Side-chain changes in a minibinder against a DUF4286 domain-containing protein

The binder covers a stretch of beta sheet on a DUF4286 domain-containing protein from Bacteroidota, along with neighboring loops and part of a helix. This surface mixes nonpolar side chains, exposed backbone and a few charges. All structures here are computed, and each verdict on binding is a prediction from the modeled interface, not a measurement.

Target sequence: MLLYNVTFGVDKQIEQEWLLWMRENYIPAMMNTGTFISYKMYKVLTHEEEASVSYSVQCFAPSIEHVLQYLNEFAPKLVEAHRIRFKDQHVAFNTLLEEV

Starting binder, 86 residues: MSKIERILLRLINEGLGLKPTEELSLRYDPEKIILAVVITDPDAPDKGDGGVIFKALMGFEDPLTDSNLKKVAAAVVALILLFLNQ

This is the structural model for those sequences.
């Protein structure tokens, strides 16, 4: 089981609009690829900056092959749509994790 | 060390509040848009790999620039605290 985590740092002014977009567009599109079994989404509370908030979207995949399929076949379009929609109002990075 | 790496090292250290025995290191690959982050603590119990307590490769959507480093550092600190304190 692999964890594909995406960390989002978003401007506070757009937080509610961004959450709506994630719920209605990003997460459904990601799950509809069939590469992840499930996901969990968290607002990160332990360190909050004055101007931004951070979120973790944790996607659970059966294997490295599923994550690579997502990254090669599906992620470019989904990431580009998100990047354009919230240009200059966020940062995002992914991290691949394995349970030990 | 690049200018981006120096600024990030400072901002992330300020956000983490590491113990005196803990050391943060990082390297940014601008071609792949990957930030590699390692935290070591030689006093950490039950570590077999030179005291590494956190290690990650972070693939970013956009290149890191002077204009986004504060936001980047805040998000990186958030990730580290989420996993380091489990």
């Amino acid at each position: 089981m692999l964890l594909y985590n995406v960390t989002f740092g978003v401007d506070k002014q757009i937080e509610q609009e961004w959450l709506l977009w994630m719920r209605e567009n990003y997460i459904p599109a990601m799950m509809n690829t069939g590469t992840f079994i499930s996901y969990k989404m968290y607002k990160v509370l332990t360190h909050e900056e004055e101007a931004s908030v951070s979120y973790s979207v944790q996607c659970f995949a059966p294997s490295i092959e599923h994550v690579l399929q997502y990254l090669n076949e599906f992620a470019p379009k989904l990431v580009e749509a998100h990047r354009i929609r919230f240009k200059d109002q966020h940062v995002a990075f992914n991290t691949l994790l394995e349970e030990v | 060390m690049s200018k981006i790496e120096r600024i990030l090292l400072r901002l992330i250290n300020e956000g983490l509040g590491l113990k005196p025995t803990e050391e943060l290191s990082l390297r940014y690959d601008p071609e792949k848009i990957i930030l590699a982050v390692v935290i070591t603590d030689p006093d950490a119990p039950d570590k077999g790999d030179g005291g590494v307590i956190f290690k990650a490769l972070m693939g970013f959507e956009d290149p890191l620039t002077d204009s986004n480093l504060k936001k980047v550092a805040a998000a990186v600190v958030a990730l580290i605290l989420l996993f380091l304190n489990q």

At the start, the binder's third strand and the following loop run alongside the target, with binder G59 and E61 making backbone-to-backbone hydrogen bonds to target N94 and A92. The binder's second helix lies across the sheet. Binder M58, F60, V76 and L79 gather around target F93, while binder D62 and K71 form salt bridges with target R83 and D11, respectively. Each mutant is made from, and compared with, the best design so far, called the incumbent.

1. Scoring F60->T suggests poorer predicted binding to the target. In the binder's third strand, threonine still touches target F93, as the phenylalanine does. Binder E61 and A75 pick up contacts with target R83 and F93, respectively, while binder N68 loses target V91. A short, partly polar side chain is probably a poor substitute for a broad hydrocarbon surface beside an aromatic ring. The starting design remains the incumbent.

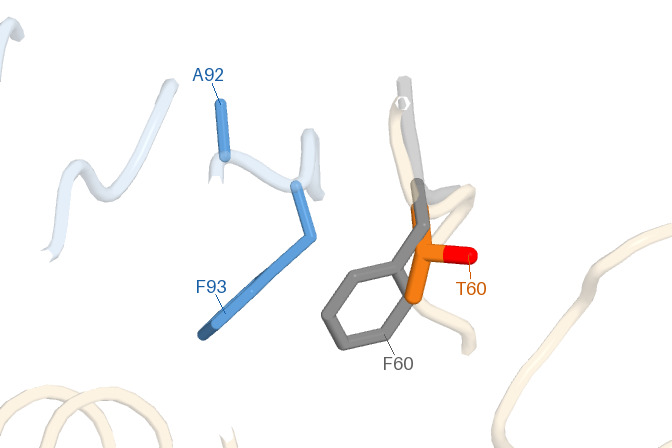
F60->T beside target A92 and F93, with the old side chain in gray, the new one in orange and target residues in blue. Dashes in these pictures mark polar contacts in a single prediction; the description keeps to bonds found in a majority of the models.

2. Carrying K71->L, the binder is predicted to attach to the target less firmly. The lysine, on the second helix, makes a salt bridge with target D11, hydrogen-bonds to the backbone of target D88 and rests against target H90 and V91. Leucine keeps the last two contacts and adds target G9 and V10, but it can make neither polar bond. The added packing apparently does not repay that loss, and the change is dropped.

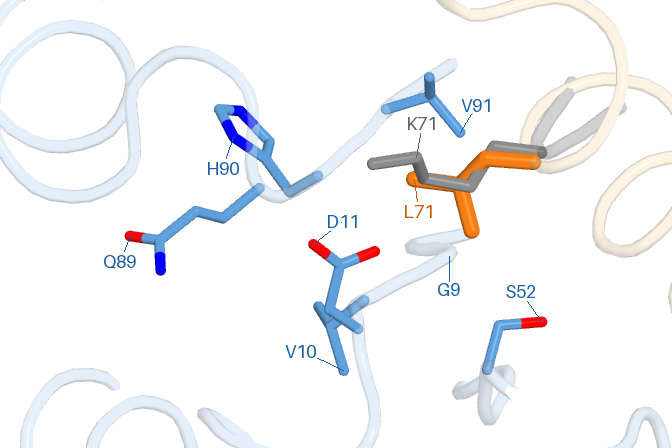
K71->L among target G9, V10, D11, H90 and V91.

3. All told, the F60->L mutant is predicted to bind about as well as the incumbent. Leucine takes over the contact with target F93, and binder E61 and A75 gain contacts with target R83 and F93. Those same gains accompany threonine, so the difference between the two mutants likely lies in leucine's larger, wholly nonpolar side chain. An aromatic ring seems unnecessary here, but with no advantage to leucine, F60 stays.

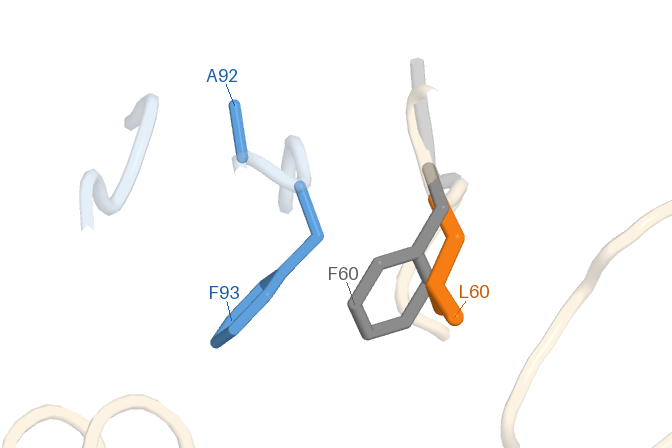
F60->L next to target A92 and F93.

4. If the binder is given K71->I, it is expected to bind the target worse. Isoleucine lies against target G9, V10, S52 and V91, giving up the salt bridge to target D11, the hydrogen bond to target D88 and the contact with target H90. Two nonpolar replacements now agree, which suggests that the charged tip of the lysine is what matters. K71 is retained.

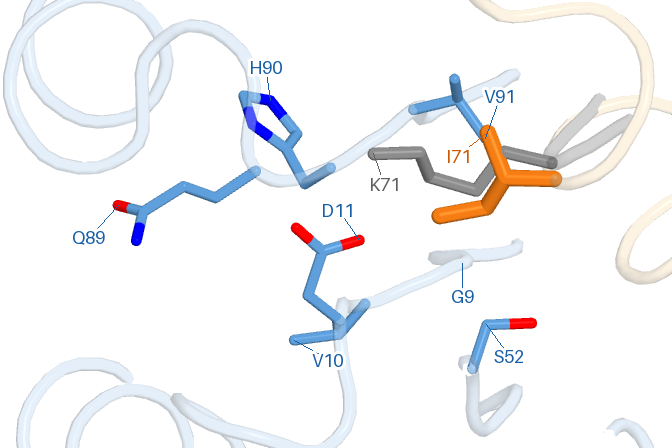
K71->I with target G9, V10, D11, S52 and V91 around it.

5. Evaluating M58->Y points to weaker predicted binding. Methionine at this third-strand position leans on target F93, and tyrosine reaches both target F93 and T95. Elsewhere, binder A75 meets target F93 and binder L81 parts from target H47. The contacts do not clearly explain the result, though a flexible methionine may fit here more easily than a rigid ring. The incumbent is unchanged.

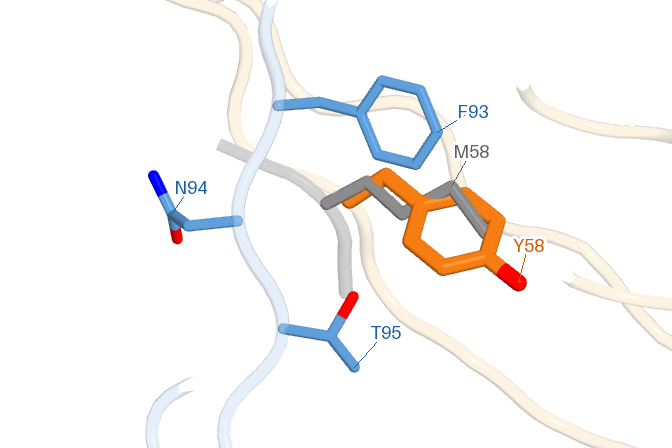
M58->Y alongside target F93, N94 and T95.

6. With E61->D, the binder is predicted to hold the target more firmly. This residue sits in the loop after the third strand. Both acids touch target V79 and A92 and share a backbone-to-backbone hydrogen bond with the latter. Glutamate also hydrogen-bonds to target H82, whereas aspartate, shorter by one methylene, has a backbone hydrogen bond with target R83 instead. Since the charge is the same, the shorter side chain may simply seat the loop better against the target's helix. This mutant becomes the incumbent.

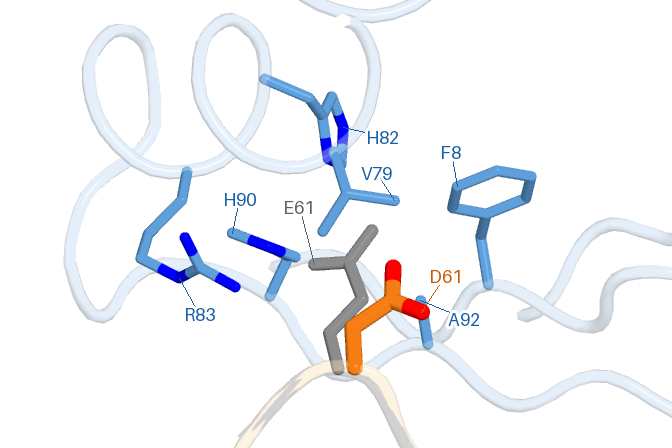
E61->D near target V79, H82, R83 and A92.

7. Overall, the D61->P mutant is predicted to bind far more weakly. Proline keeps only the contact with target V79, losing the packing against target A92 and the hydrogen bonds with target A92 and R83. Binder N68 also leaves target V91, although binder A75 gains target F93. Proline has no amide hydrogen to donate and restricts the backbone, which probably disrupts the pairing between this loop and the target's strand. D61 is kept.

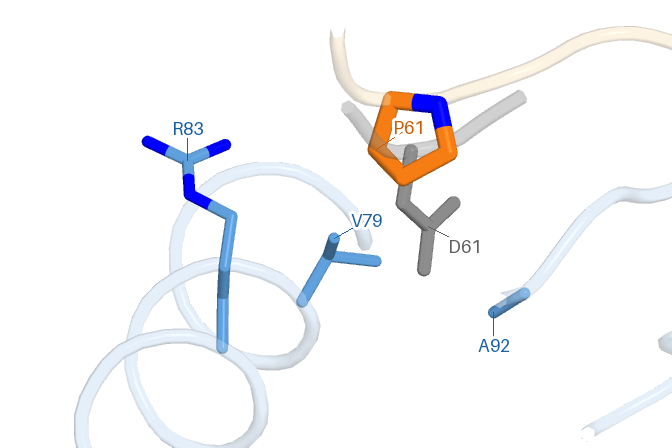
D61->P facing target V79, R83 and A92.

8. Given A75->L, the binder is expected to bind much worse. The alanine, on the second helix, only grazes target T7, G9, S54, V91 and F93. With leucine, the binder cannot be placed reliably on the target, so there are no new contacts to interpret. A plausible reading is that the helix passes so close to the sheet that little more than a methyl group fits. The change is discarded.

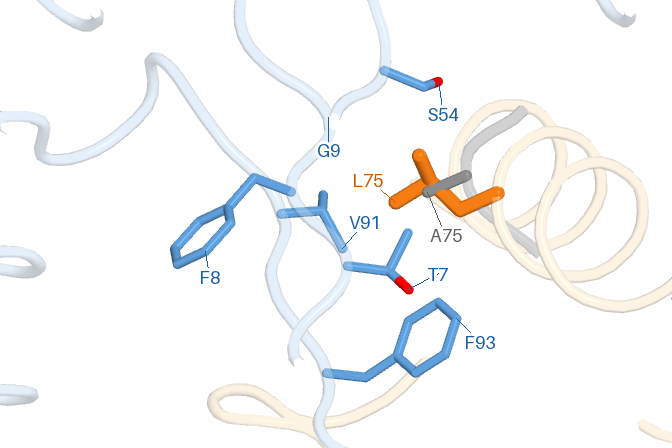
A75->L with target T7, G9, S54, V91 and F93.

9. Scoring F60->W suggests a drop in predicted binding. Tryptophan extends the position's reach from target F93 alone to target V91 and A92 as well. Meanwhile, binder V76 loses its contact with target F93 and binder A75 gains one. The larger ring system may unsettle the way strand and helix share that target side chain, so touching more residues brings no benefit. The incumbent keeps F60.

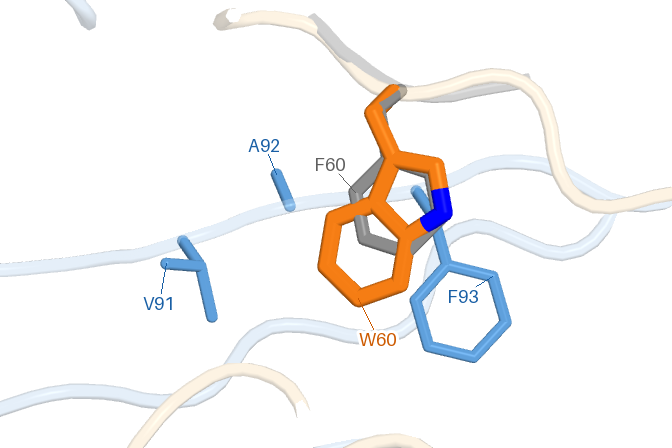
F60->W against target V91, A92 and F93.

10. Carrying F60->T, this time alongside D61, the binder is predicted to attach far less firmly. The incumbent's phenylalanine rests on target F93, but the mutant yields no trustworthy arrangement of the complex for comparison. The direction matches mutant 1 and is again consistent with a need for ample nonpolar surface. Why the penalty is larger in this background is unclear. The change is not kept.

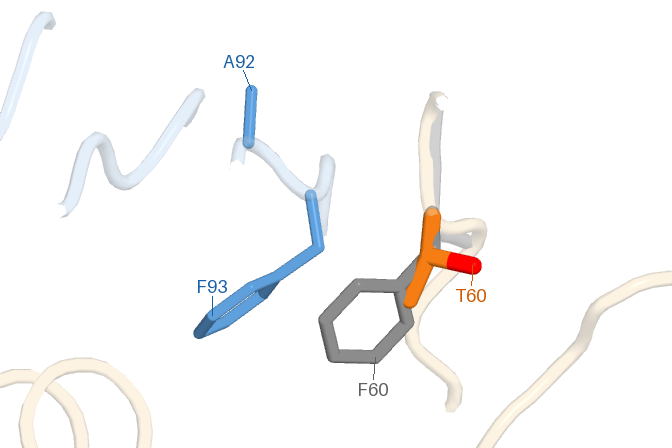
F60->T shown with target A92 and F93.

11. On balance, the V76->M mutant has about the same predicted binding as the incumbent. Valine and methionine both reach from the second helix to target F93, and the mutant adds a backbone hydrogen bond between binder A78 and target T46. That bond brings no evident gain. The position seems to accept either nonpolar side chain, and V76 stays.

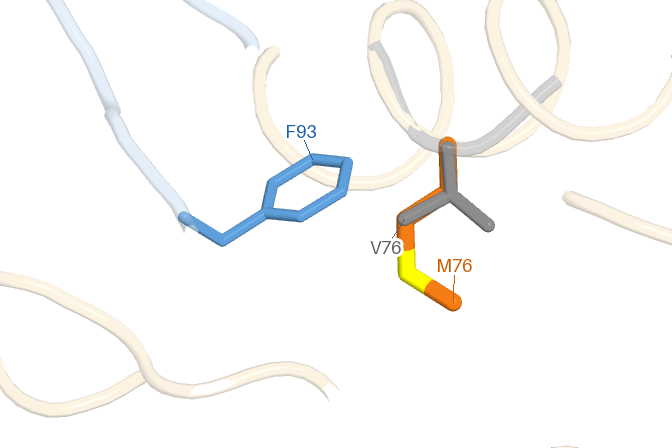
V76->M beside target F93.

12. If the binder receives F83->M, it is expected to bind the target better. Near the end of the second helix, both side chains lie against target L97, and no other contact changes, so the contacts leave the gain unexplained. Possibly the slimmer, more flexible methionine adapts more easily to this edge of the interface. The mutant, now carrying E61->D/F83->M, becomes the incumbent.

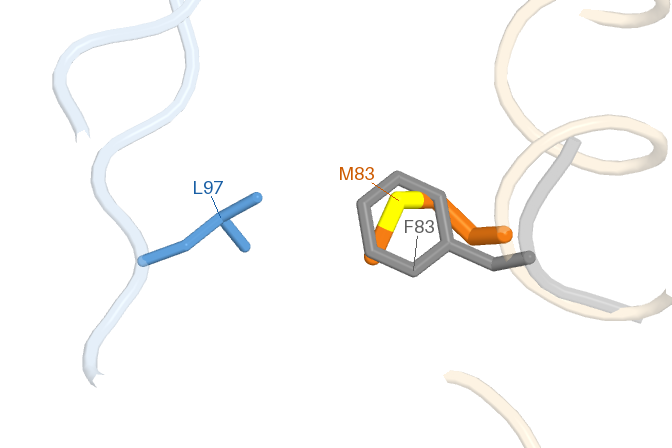
F83->M next to target L97.

13. Assessing F60->Y indicates much poorer predicted binding. Tyrosine still meets target F93, but its neighbor, binder D61, loses both its backbone hydrogen bond with target R83 and its packing against target A92. The only chemical addition is a hydroxyl at the tip of the ring. It may find neither room nor a polar partner, displacing the adjoining loop as a result. The incumbent stands.

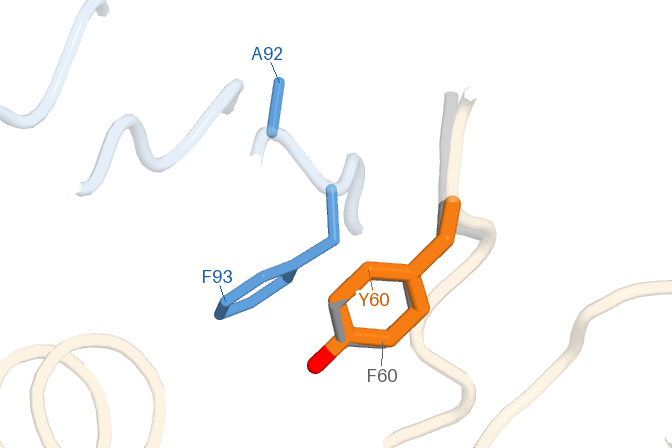
F60->Y near target A92 and F93.

14. With A78->Y, the binder is predicted to grip the target much less firmly. Alanine on the second helix touches target V44, and tyrosine adds target S54. Binder D61 and K71 gain contacts with target R83 and S52, respectively. However, binder K71 loses its hydrogen bond to the backbone of target D88, and binder A74 and V77 separate from target E49 and H47. The rigid ring probably wedges the helix away from the target loop holding those last two residues. A78 is retained.

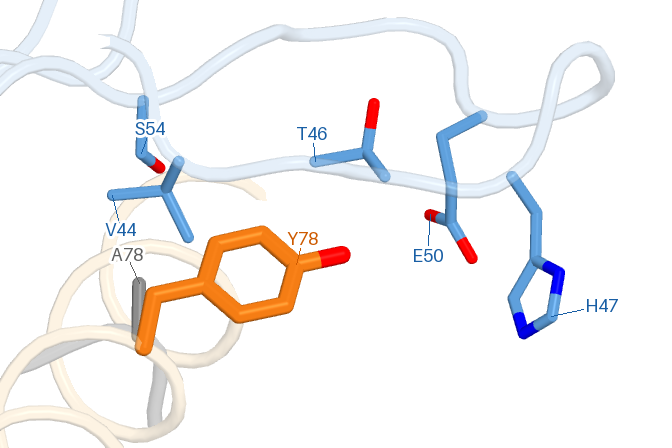
A78->Y among target V44, T46, H47 and S54.

15. All told, the L79->Y mutant is predicted to bind the target more strongly. Leucine, on the second helix, contacts target F93. Tyrosine preserves that contact and extends to target T95, both resting against it and hydrogen-bonding to it. Binder M58 and L81 lose contacts with target T95 and T46, respectively. A ring with a polar tip appears well suited to this spot, where an aromatic target residue lies beside a hydroxyl-bearing one. The incumbent is now E61->D/L79->Y/F83->M.

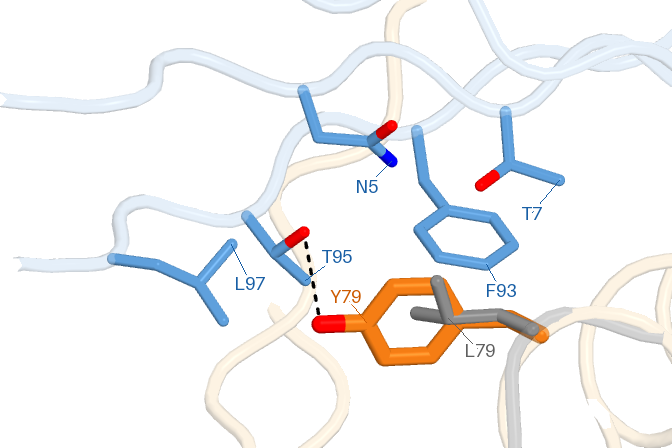
L79->Y with target N5, T7, F93, T95 and L97.

16. If the binder is given A78->K, it is expected to bind about as well as before. Lysine trades the alanine's contact with target V44 for packing against target H47 and E49, a salt bridge with that glutamate, and hydrogen bonds to the backbone and side chain of target S52. Binder N68 and V77 lose their contacts with target V91 and H47. The flexible chain seems able to reach polar partners, but those losses and the cost of shedding water may cancel the benefit. The change is not carried forward.

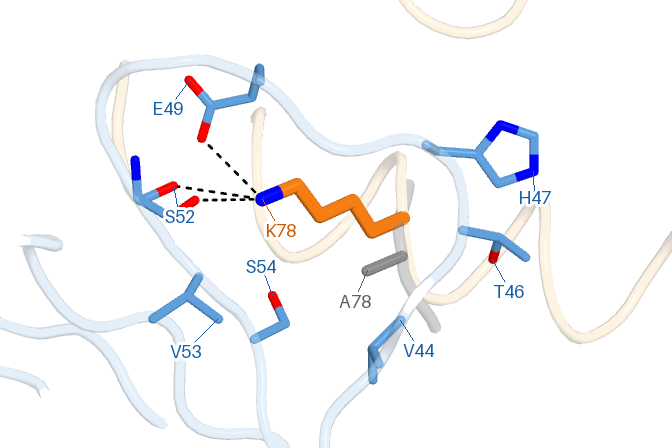
A78->K amid target V44, H47, E49 and S52.

17. Scoring A78->I suggests a large fall in predicted binding. Isoleucine keeps target V44 and adds target E49 and S54, while binder L82 gains target V44 and H47 and binder D61 gains packing against target R83. Along the helix, though, binder N68, K71 and V77 lose target V91, H90 and H47, respectively. Taken with tyrosine and lysine, this implies that stiff or branched bulk at this position shifts the helix unfavorably, whereas a flexible chain with polar partners can compensate. The incumbent keeps A78.

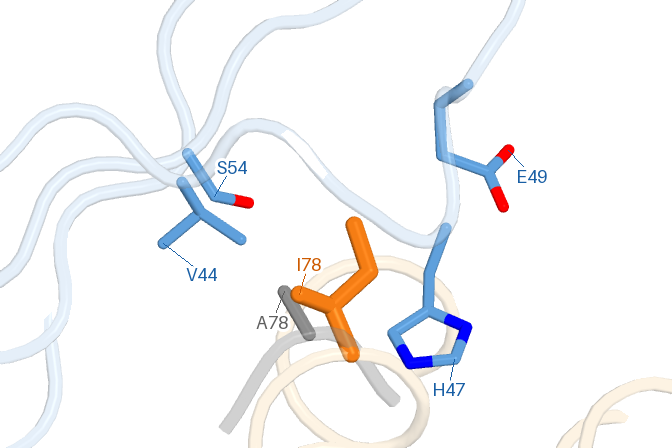
A78->I beside target V44, H47, E49 and S54.

18. Carrying L82->S, the binder is predicted to attach with roughly equal firmness. The leucine, late in the second helix, only brushes target V44, T46 and S56. Serine remains in faint contact with the first two, and binder L81 gains a contact with target T46. That so different a side chain has so little effect suggests the position contributes little to the interface. L82 stays.

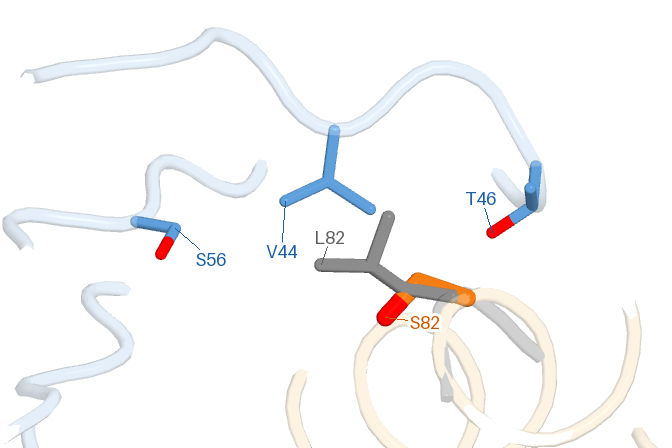
L82->S near target V44, T46 and S56.

The best design overall is mutant 15, which carries E61->D/L79->Y/F83->M. Its predicted binding is far better than that of the start, and its interface is modeled with confidence.

Final binder: MSKIERILLRLINEGLGLKPTEELSLRYDPEKIILAVVITDPDAPDKGDGGVIFKALMGFDDPLTDSNLKKVAAAVVAYILLMLNQ

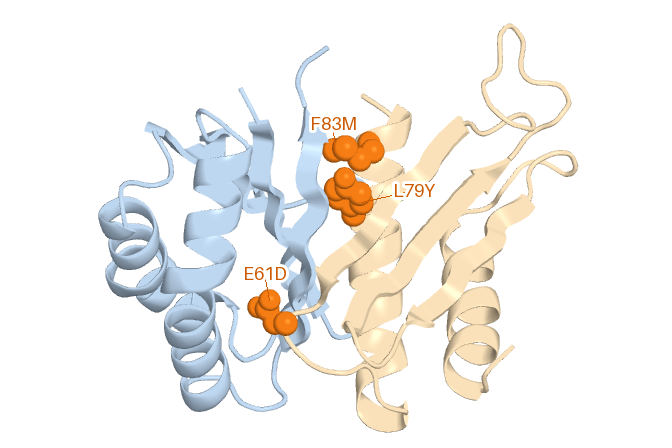
The whole final complex, with the target in pale blue, the binder in pale orange and the side chains that differ from the start as orange spheres.

For this target, the predictions favor a binder that pairs its backbone with target A92 and N94, through binder positions 61 and 59, and surrounds target F93 with largely nonpolar side chains. On the binder, that means methionine over tyrosine at 58, phenylalanine or leucine at 60, and valine or methionine at 76. Tyrosine is preferred at 79, where it also hydrogen-bonds to target T95. Around this core, they favor aspartate at binder position 61 and lysine at 71, opposite target D11. The salt bridge from binder D62 to target R83 is still present, although no mutant tests it. Methionine is preferred to phenylalanine at binder position 83 for uncertain reasons, as its contact with target L97 is absent from the final model.

The predictions disfavor proline at binder position 61, threonine, tyrosine or tryptophan at 60, and leucine or isoleucine in place of the charge at 71. They also favor leaving alanine at binder positions 75 and 78, where the helix appears to run close to the target. Lysine is tolerated at 78, but leucine at 75 and tyrosine or isoleucine at 78 each carry a large predicted cost.